Researcher: The target is nodulation protein NodN: MTTPSITKLLTWKKNKEWTSKWFQVDQELINSFAKVTHDNQYIHIDPNKAKDTEYGTTIAHGFLTMSLLSAMYYDAIPQIEGLKMGINIGFDRLRFLAPVKSTDKIRGVFKLSKITEKSPDVIKLTWSTKVEIEGNAKPALLAIWIERQYF

The starting design is an 88-residue minibinder: PLVSKEFWKSPIGRRARRIMEAALAAGVDPSDDGDDPEYAGLRREITELMDDLLMVVADDPALPDDAERLFEFLASANQADVADLLNE

The two are predicted to dock like this:
Amino acid sequence: MTTPSITKLLTWKKNKEWTSKWFQVDQELINSFAKVTHDNQYIHIDPNKAKDTEYGTTIAHGFLTMSLLSAMYYDAIPQIEGLKMGINIGFDRLRFLAPVKSTDKIRGVFKLSKITEKSPDVIKLTWSTKVEIEGNAKPALLAIWIERQYF
Amino acid sequence: PLVSKEFWKSPIGRRARRIMEAALAAGVDPSDDGDDPEYAGLRREITELMDDLLMVVADDPALPDDAERLFEFLASANQADVADLLNE
Repeated sequence: MTTPSITKLLTWKKNKEWTSKWFQVDQELINSFAKVTHDNQYIHIDPNKAKDTEYGTTIAHGFLTMSLLSAMYYDAIPQIEGLKMGINIGFDRLRFLAPVKSTDKIRGVFKLSKITEKSPDVIKLTWSTKVEIEGNAKPALLAIWIERQYF
Repeated sequence: PLVSKEFWKSPIGRRARRIMEAALAAGVDPSDDGDDPEYAGLRREITELMDDLLMVVADDPALPDDAERLFEFLASANQADVADLLNE
């Protein structure tokens, strides 16, 4: 079956990179994440104490940066015609590399590394994934991200 | 070139070259996540190399940019990509 979704994905395999817009990380966002996750460590939520750390300011939770991958993905990756749903399967690898400060902008960079057809209507996609920090050569994270798409 | 001459001379660079040569000889794409028992050892070496490349990036030694680029390369590389890289 040569559905529009399969044809489009073969075209994506030829593309190099998809990059999202910059997303502003600020203290309000970090505080909201701290509240819902119950991770209220001072390095995230207390600017006065965080000034005395090597970072000089509060930093985002690593898991907040990872959680924003969905927003970066939807901004960067075109919608596939005929897609009924996409399911986040997980990561083969994920490493947090550089702290994201409460004043930083971040963006996602995605390369489609593998497509596996599980059945005529089910495709597994594997993404080489990087979160860049504006003005920092070291990425916030590197990952191999896996999703499944149902058509 | 994807990585510097200095990277290829480093211990992790030499290891990476040996592993990619083995993948090319075996007809195994570095990005392939297959579970064929015949190639399980080679796939484990590729997995361990990719993990160690992330540690190079994380620890900020002299070659973190090269390690990052090779990590991203291995995530998507097929046989042709490996052959091209080894002939740089």

How does it sit on the target?

Modeller: The structures and binding effects here are all inferred by computation, not observed. The binder lays helices 3 and 4 against the target's strands. On helix 3, Thr47, Met50 and Asp51 gather around target Arg93, while Leu54 and Val57 meet target Leu142. On helix 4, Phe71 rests against target Arg93, Leu142 and Ile144, Glu68 and Glu72 pair with target Lys130, and Ala75 and Ser76 reach target Ser113. In a binder loop, Asp32 and Asp33 form salt bridges with target Lys114.

Researcher: Call the best design so far the incumbent, with each round mutating it. Is predicted binding enhanced by Ser76Asp?

Modeller: No, it is predicted to be greatly diminished. The helix 4 serine sits against target Ser113, and with aspartate no reliable pose emerges. A larger, charged group may fit poorly there.

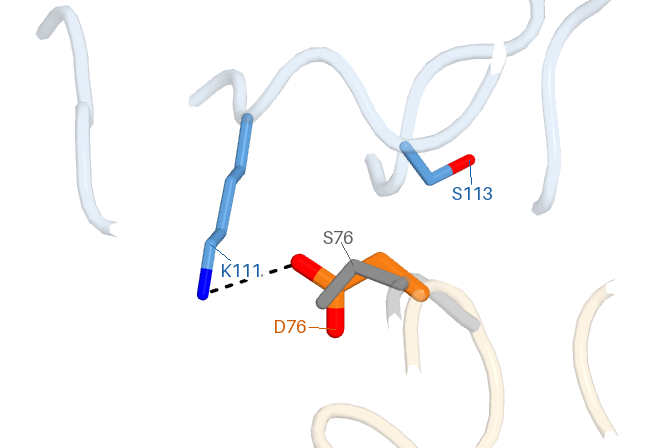
Ser76Asp near target Lys111 and Ser113, with the old side chain gray, the new one orange and target residues blue. Each close-up shows one of several predicted models, with close polar atoms joined by dashes; the description keeps to bonds found in a majority of the models.

Researcher: Classify Asp33Tyr/Val57Trp as enhancing, reducing or neutral for computed affinity.

Modeller: Strongly affinity-reducing, as computed. Loop residue Asp33 pairs with target Lys114 and Lys124, and Val57 on helix 3 touches target Leu97 and Leu142. With two bulky aromatics, the binder cannot be placed with confidence, and neither mutation can be blamed alone.

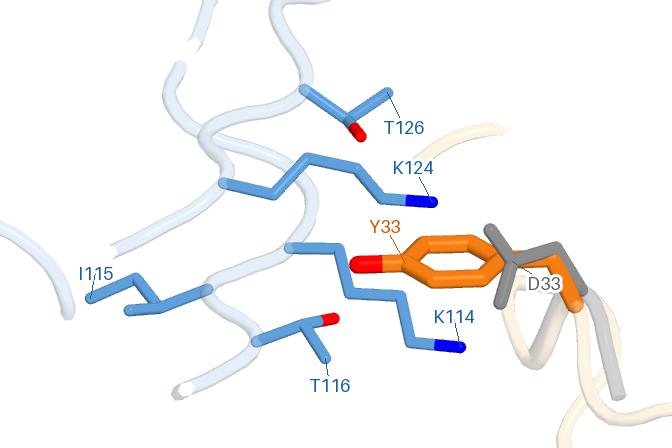
Asp33Tyr, with the variant laid onto the incumbent's pose, near target Lys114, Lys124 and Thr126.

Researcher: True or false: Thr47Ser would boost predicted affinity.

Modeller: True, predicted affinity goes up, and Ser47 is carried forward. This helix 3 position keeps its backbone hydrogen bond to target Arg93 and adds another hydrogen bond to it. Without threonine's methyl group, the hydroxyl may orient more freely.

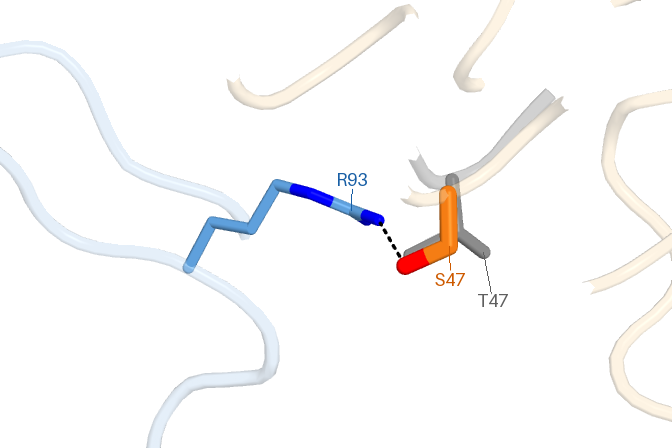
Thr47Ser beside target Arg93.

Researcher: Suppose Leu54Phe/Glu68Asp were present. Would you expect a poorer binder?

Modeller: Yes, a far poorer one is expected. In the incumbent, Leu54 lies against target Arg93 and Leu142, while Glu68 pairs with target Lys130 and also touches Leu142. The variant has no dependable pose. The ring may crowd the interface, or the shorter acid may fall short of the lysine, but this round cannot separate them.

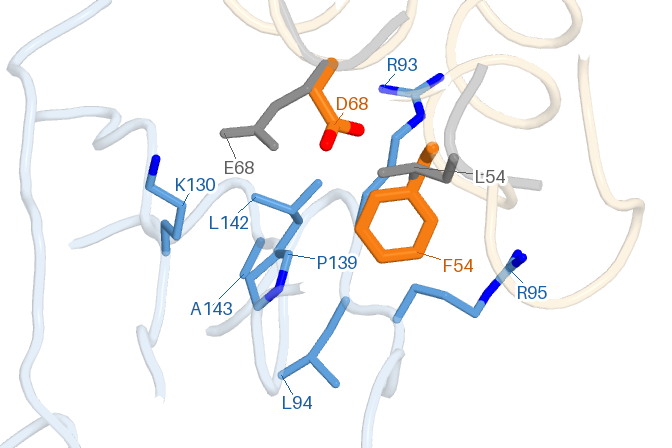
Leu54Phe/Glu68Asp laid onto the incumbent's pose, near target Arg93, Arg95, Lys130 and Leu142.

Researcher: What is your best estimate: does Met50Gln strengthen, weaken or preserve binding?

Modeller: Preserves it, by this estimate. Glutamine leans from helix 3 onto target Arg93 as methionine does, suggesting that similar length is enough. Elsewhere, binder Glu72 gains a salt bridge with target Lys111, and binder Asp32 loses its bridge with target Lys114. The incumbent keeps Met50.

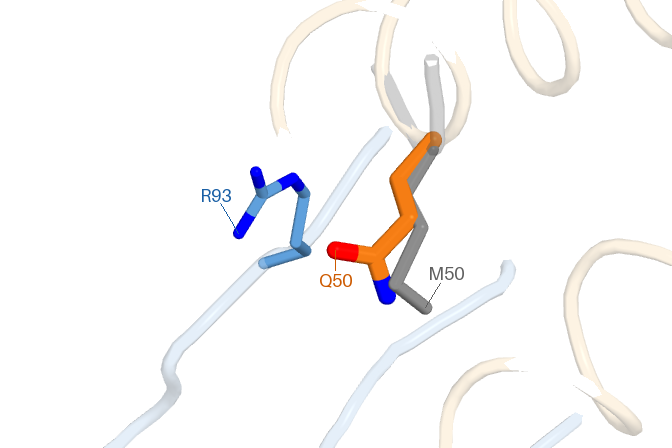
Met50Gln beside target Arg93.

Researcher: Is modelled binding enhanced by Leu54Glu?

Modeller: No, modelled binding is diminished. Glutamate forms salt bridges with target Arg93 and Arg95 but gives up leucine's contact with target Leu142. Among other shifts, binder Asp32 and Asp33 both lose target Lys114. The new charge pairs apparently do not repay the lost packing and loop contacts.

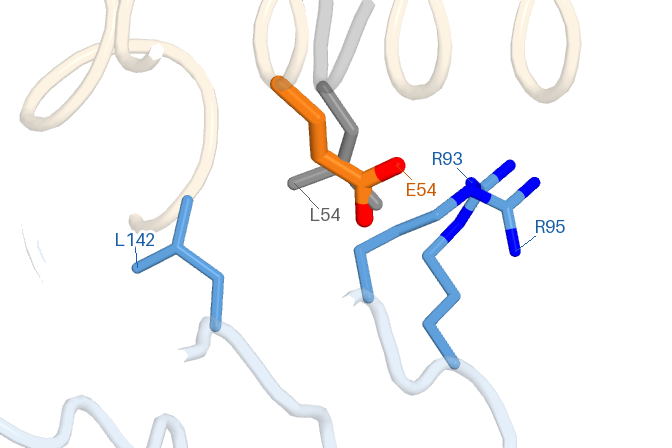
Leu54Glu among target Arg93, Arg95 and Leu142.

Researcher: How would you classify the predicted effect of Ser47Asn on affinity?

Modeller: Neutral, in the prediction, so Ser47 stays. Asparagine retains both the backbone hydrogen bond and the additional one to target Arg93. That fits the idea that the added bond is what sets serine above threonine.

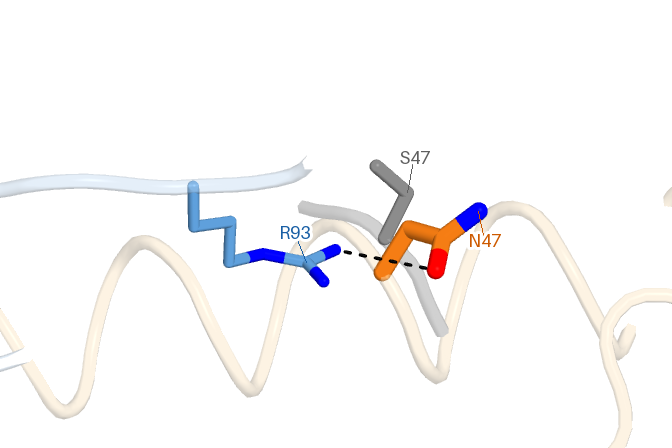
Ser47Asn beside target Arg93.

Researcher: True or false: Ala75Leu would raise computed affinity.

Modeller: False; computed affinity goes down. In the incumbent, this helix 4 alanine only grazes target Ser113 and Ile144. Leucine settles against target Ser128 and Ile144, while binder Asp32 loses its salt bridge with target Lys114. That loss also accompanies the neutral Met50Gln, so the contacts do not readily explain the drop.

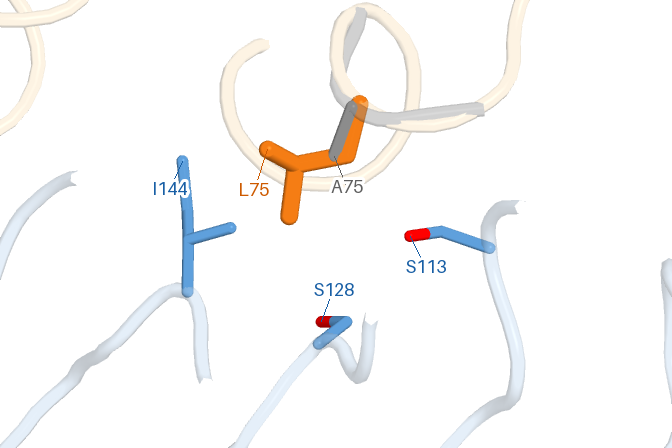
Ala75Leu near target Ser113, Ser128 and Ile144.

Researcher: With Asp33Glu present, would the design be a poorer binder in the model?

Modeller: No, it is modelled as about as good as before, and Asp33 stays. The longer acid keeps the salt bridge with target Lys124, loses the one with Lys114 and approaches the like charge of target Asp92. This loop seems forgiving.

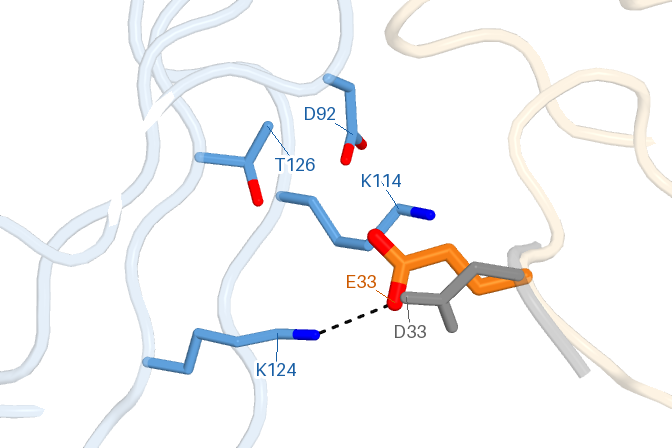
Asp33Glu near target Asp92, Lys114 and Lys124.

Researcher: Would you estimate that Glu48Asp strengthens, weakens or preserves binding?

Modeller: It is predicted to preserve it. Neither acid makes lasting contact with the target from this helix 3 position, which probably explains the indifference. Salt bridges come and go elsewhere with no net benefit, and the incumbent stands.

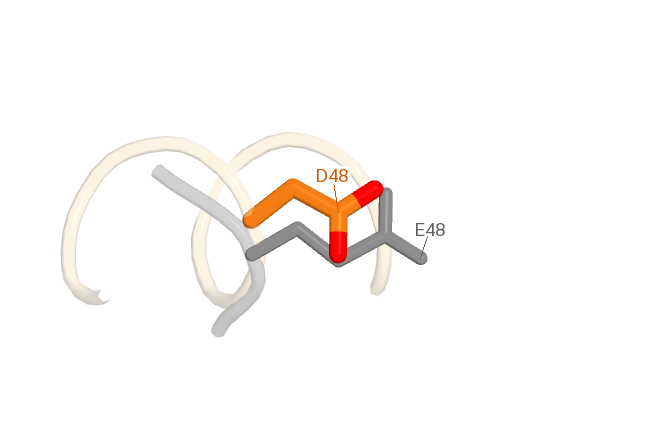
Glu48Asp, with no target residue close enough to be drawn.

Researcher: Does Leu54Asp enhance predicted binding?

Modeller: No, predicted binding is sharply diminished. Leucine rests on target Arg93 and Leu142, whereas aspartate leaves the binder's placement uncertain. Being shorter than glutamate, it may sacrifice the nonpolar contact while reaching the arginines less well.

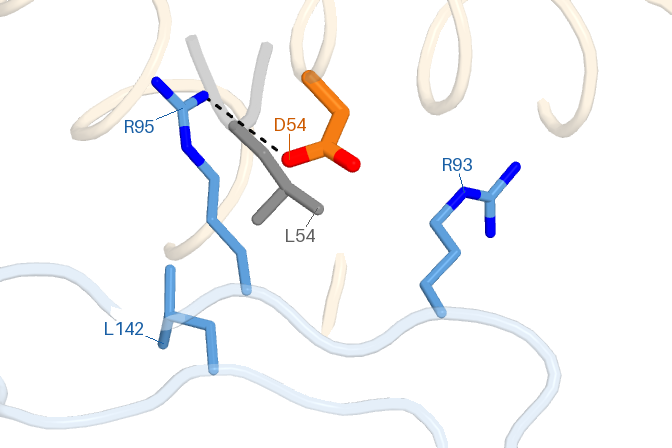
Leu54Asp near target Arg93, Arg95 and Leu142.

Researcher: Classify Asp33Val by its expected effect on affinity.

Modeller: Expected to be neutral, and not carried forward. Valine gives up the salt bridges with target Lys114 and Lys124 and finds no stable partner, though binder Asp32 now lies against Lys114. Those bridges therefore look dispensable.

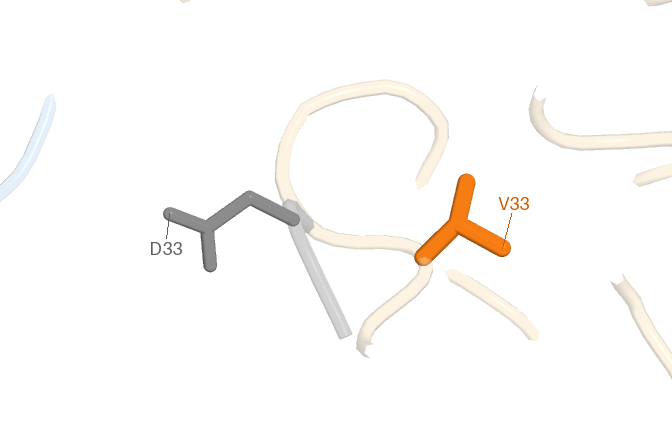
Asp33Val, with the old binder laid onto the new pose and no target residue close enough to be drawn.

Researcher: True or false: Pro64Arg would boost modelled affinity.

Modeller: True, modelled affinity goes up, and Arg64 joins Ser47 in the incumbent. The helix 4 proline has no steady partner, but arginine lies against target Lys138 despite their like charges. Binder Val57 also gains packing with target Pro139, and binder Glu68 with target Lys130. The added contact may outweigh the repulsion, and removing proline may help the helix.

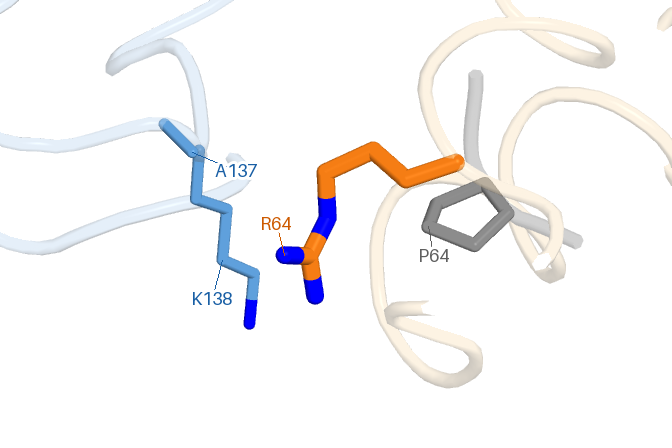
Pro64Arg near target Ala137 and Lys138.

Researcher: Suppose Leu54Trp were present. Would the prediction be a poorer binder?

Modeller: Yes, a much poorer one is predicted. Leucine now touches target Arg95 and Leu142, and tryptophan extends that to Arg93, Leu94, Ala143 and Ile144. However, binder Met50 loses target Arg93 and binder Glu68 loses target Leu142. The large ring seems to win its contacts at the expense of the surrounding fit.

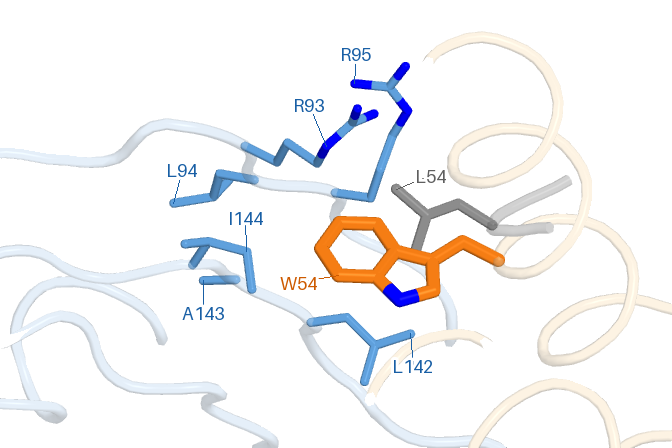
Leu54Trp among target Arg93, Arg95, Leu142 and Ile144.

Researcher: Could you estimate whether Ala75His strengthens, weakens or preserves binding?

Modeller: Weakens, by this estimate. Alanine brushes target Ser113, Ser128 and Ile144, whereas histidine presses on Ile144, and binder Asp33 loses its salt bridge with target Lys114. As with leucine, the shape may be awkward here, though the contacts leave the cause open.

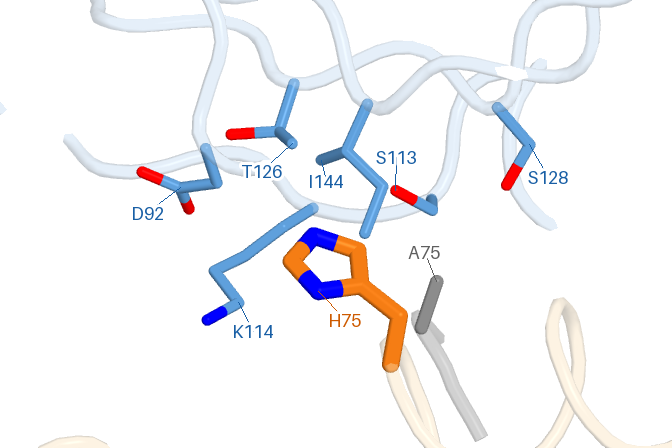
Ala75His near target Ser113, Lys114, Ser128 and Ile144.

Researcher: On the present incumbent, is computed binding enhanced by Ser76Asp?

Modeller: No, computed binding is greatly diminished. This time there is a pose: aspartate keeps serine's contact with target Ser113 and adds a salt bridge with target Lys13, but binder Ser31 loses its backbone hydrogen bond to target Lys114. Stripping water from the carboxylate may cost more than the bridge returns, which would fit both rounds.

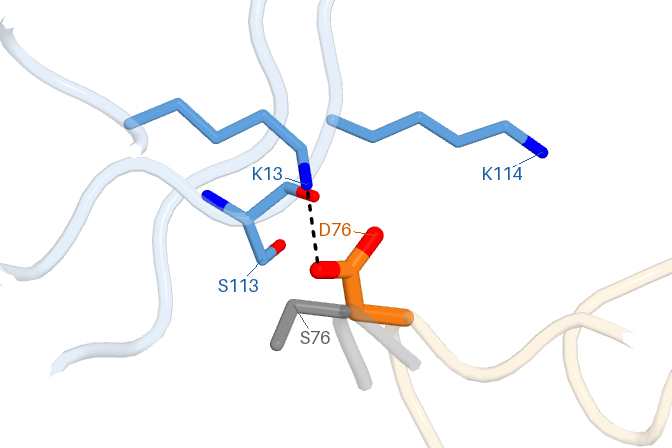
Ser76Asp near target Lys13, Ser113 and Lys114.

Researcher: Is Phe71Ala predicted to be affinity-enhancing, affinity-reducing or neutral?

Modeller: Severely affinity-reducing, by prediction. The helix 4 ring spans target Arg93 and Ile144, and without it no convincing pose is found. A methyl group probably leaves a hollow in the interface.

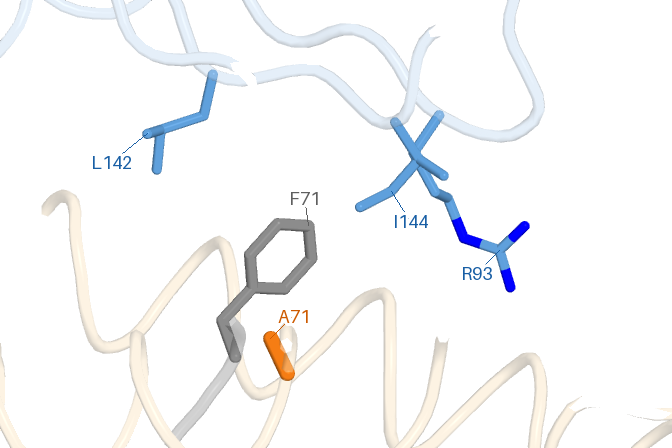
Phe71Ala near target Arg93, Leu142 and Ile144.

Researcher: True or false: Arg64Val would increase expected affinity.

Modeller: False; expected affinity falls steeply. Valine removes the charge repulsion with target Lys138 but also the packing against it, and only skims target Ala137. Merely replacing proline thus seems insufficient. Arginine's reach may matter, and valine's branching also suits helices poorly.

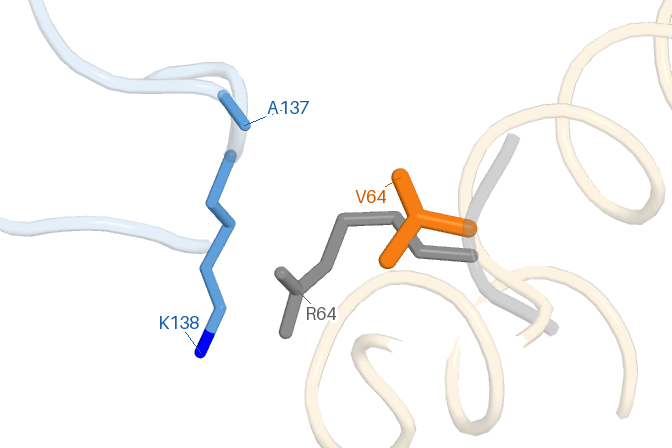
Arg64Val near target Ala137 and Lys138.

Researcher: Suppose Met55Asp/Ala75Gln were present. Would the modelled binder be poorer?

Modeller: No, it is modelled as a better one, and both mutations are kept. On helix 3, Met55 hardly reaches target Arg95, whereas aspartate forms a salt bridge with it. Gln75 turns alanine's glancing contacts into packing against target Ser128 and Ile144. Leucine reaches those same residues and fares worse, so that packing is no proof of benefit, and neither mutation can take the credit alone.

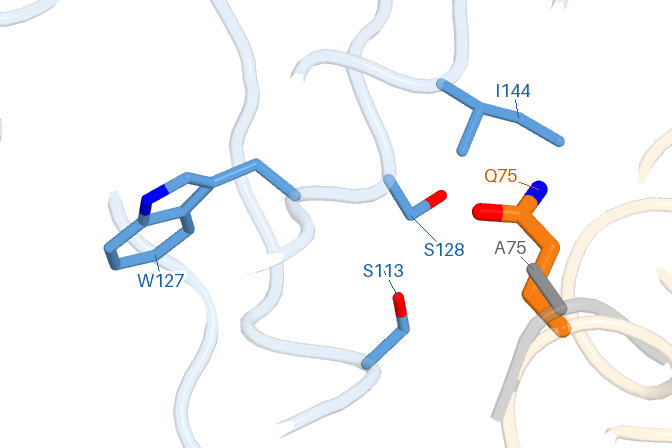
Ala75Gln near target Ser113, Trp127, Ser128 and Ile144.

Researcher: Which design ranks best overall?

Modeller: The one carrying Thr47Ser/Met55Asp/Pro64Arg/Ala75Gln, which ranks far above the start and has a confidently predicted interface: PLVSKEFWKSPIGRRARRIMEAALAAGVDPSDDGDDPEYAGLRREISELMDDLLDVVADDPALRDDAERLFEFLQSANQADVADLLNE

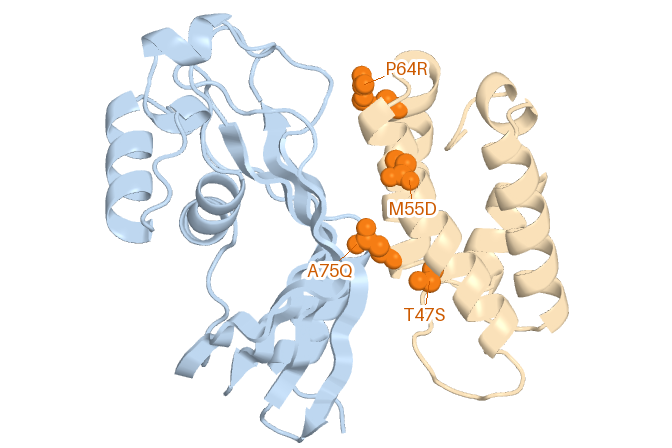
The whole final complex, with the target pale blue, the binder pale orange and the side chains that differ from the start as orange spheres.

Researcher: What does this target want from a binder?

Modeller: The predictions favor a closely fitted nonpolar center, with binder Leu54 and Phe71 covering target Leu142, Ile144 and the neighboring arginines. Around it, they favor polar partners for those arginines: serine or asparagine at binder position 47 for target Arg93, alongside binder Asp51, which is never varied. Methionine and glutamine serve equally at position 50. At position 64, arginine reaching target Lys138 is preferred over proline or valine, and binder Asp55 and Gln75 are favored as a pair. Binder position 33 accepts glutamate or valine, and position 48 either acid.

On the binder, the predictions argue against acids or tryptophan at 54, alanine at 71, aspartate at 76, and leucine or histidine at 75, as well as the pairs Asp33Tyr/Val57Trp and Leu54Phe/Glu68Asp. Although this face of the target is rich in lysine and arginine, an added salt bridge does not reliably improve predicted binding, so keep the central packing intact and judge each new charge by its surroundings.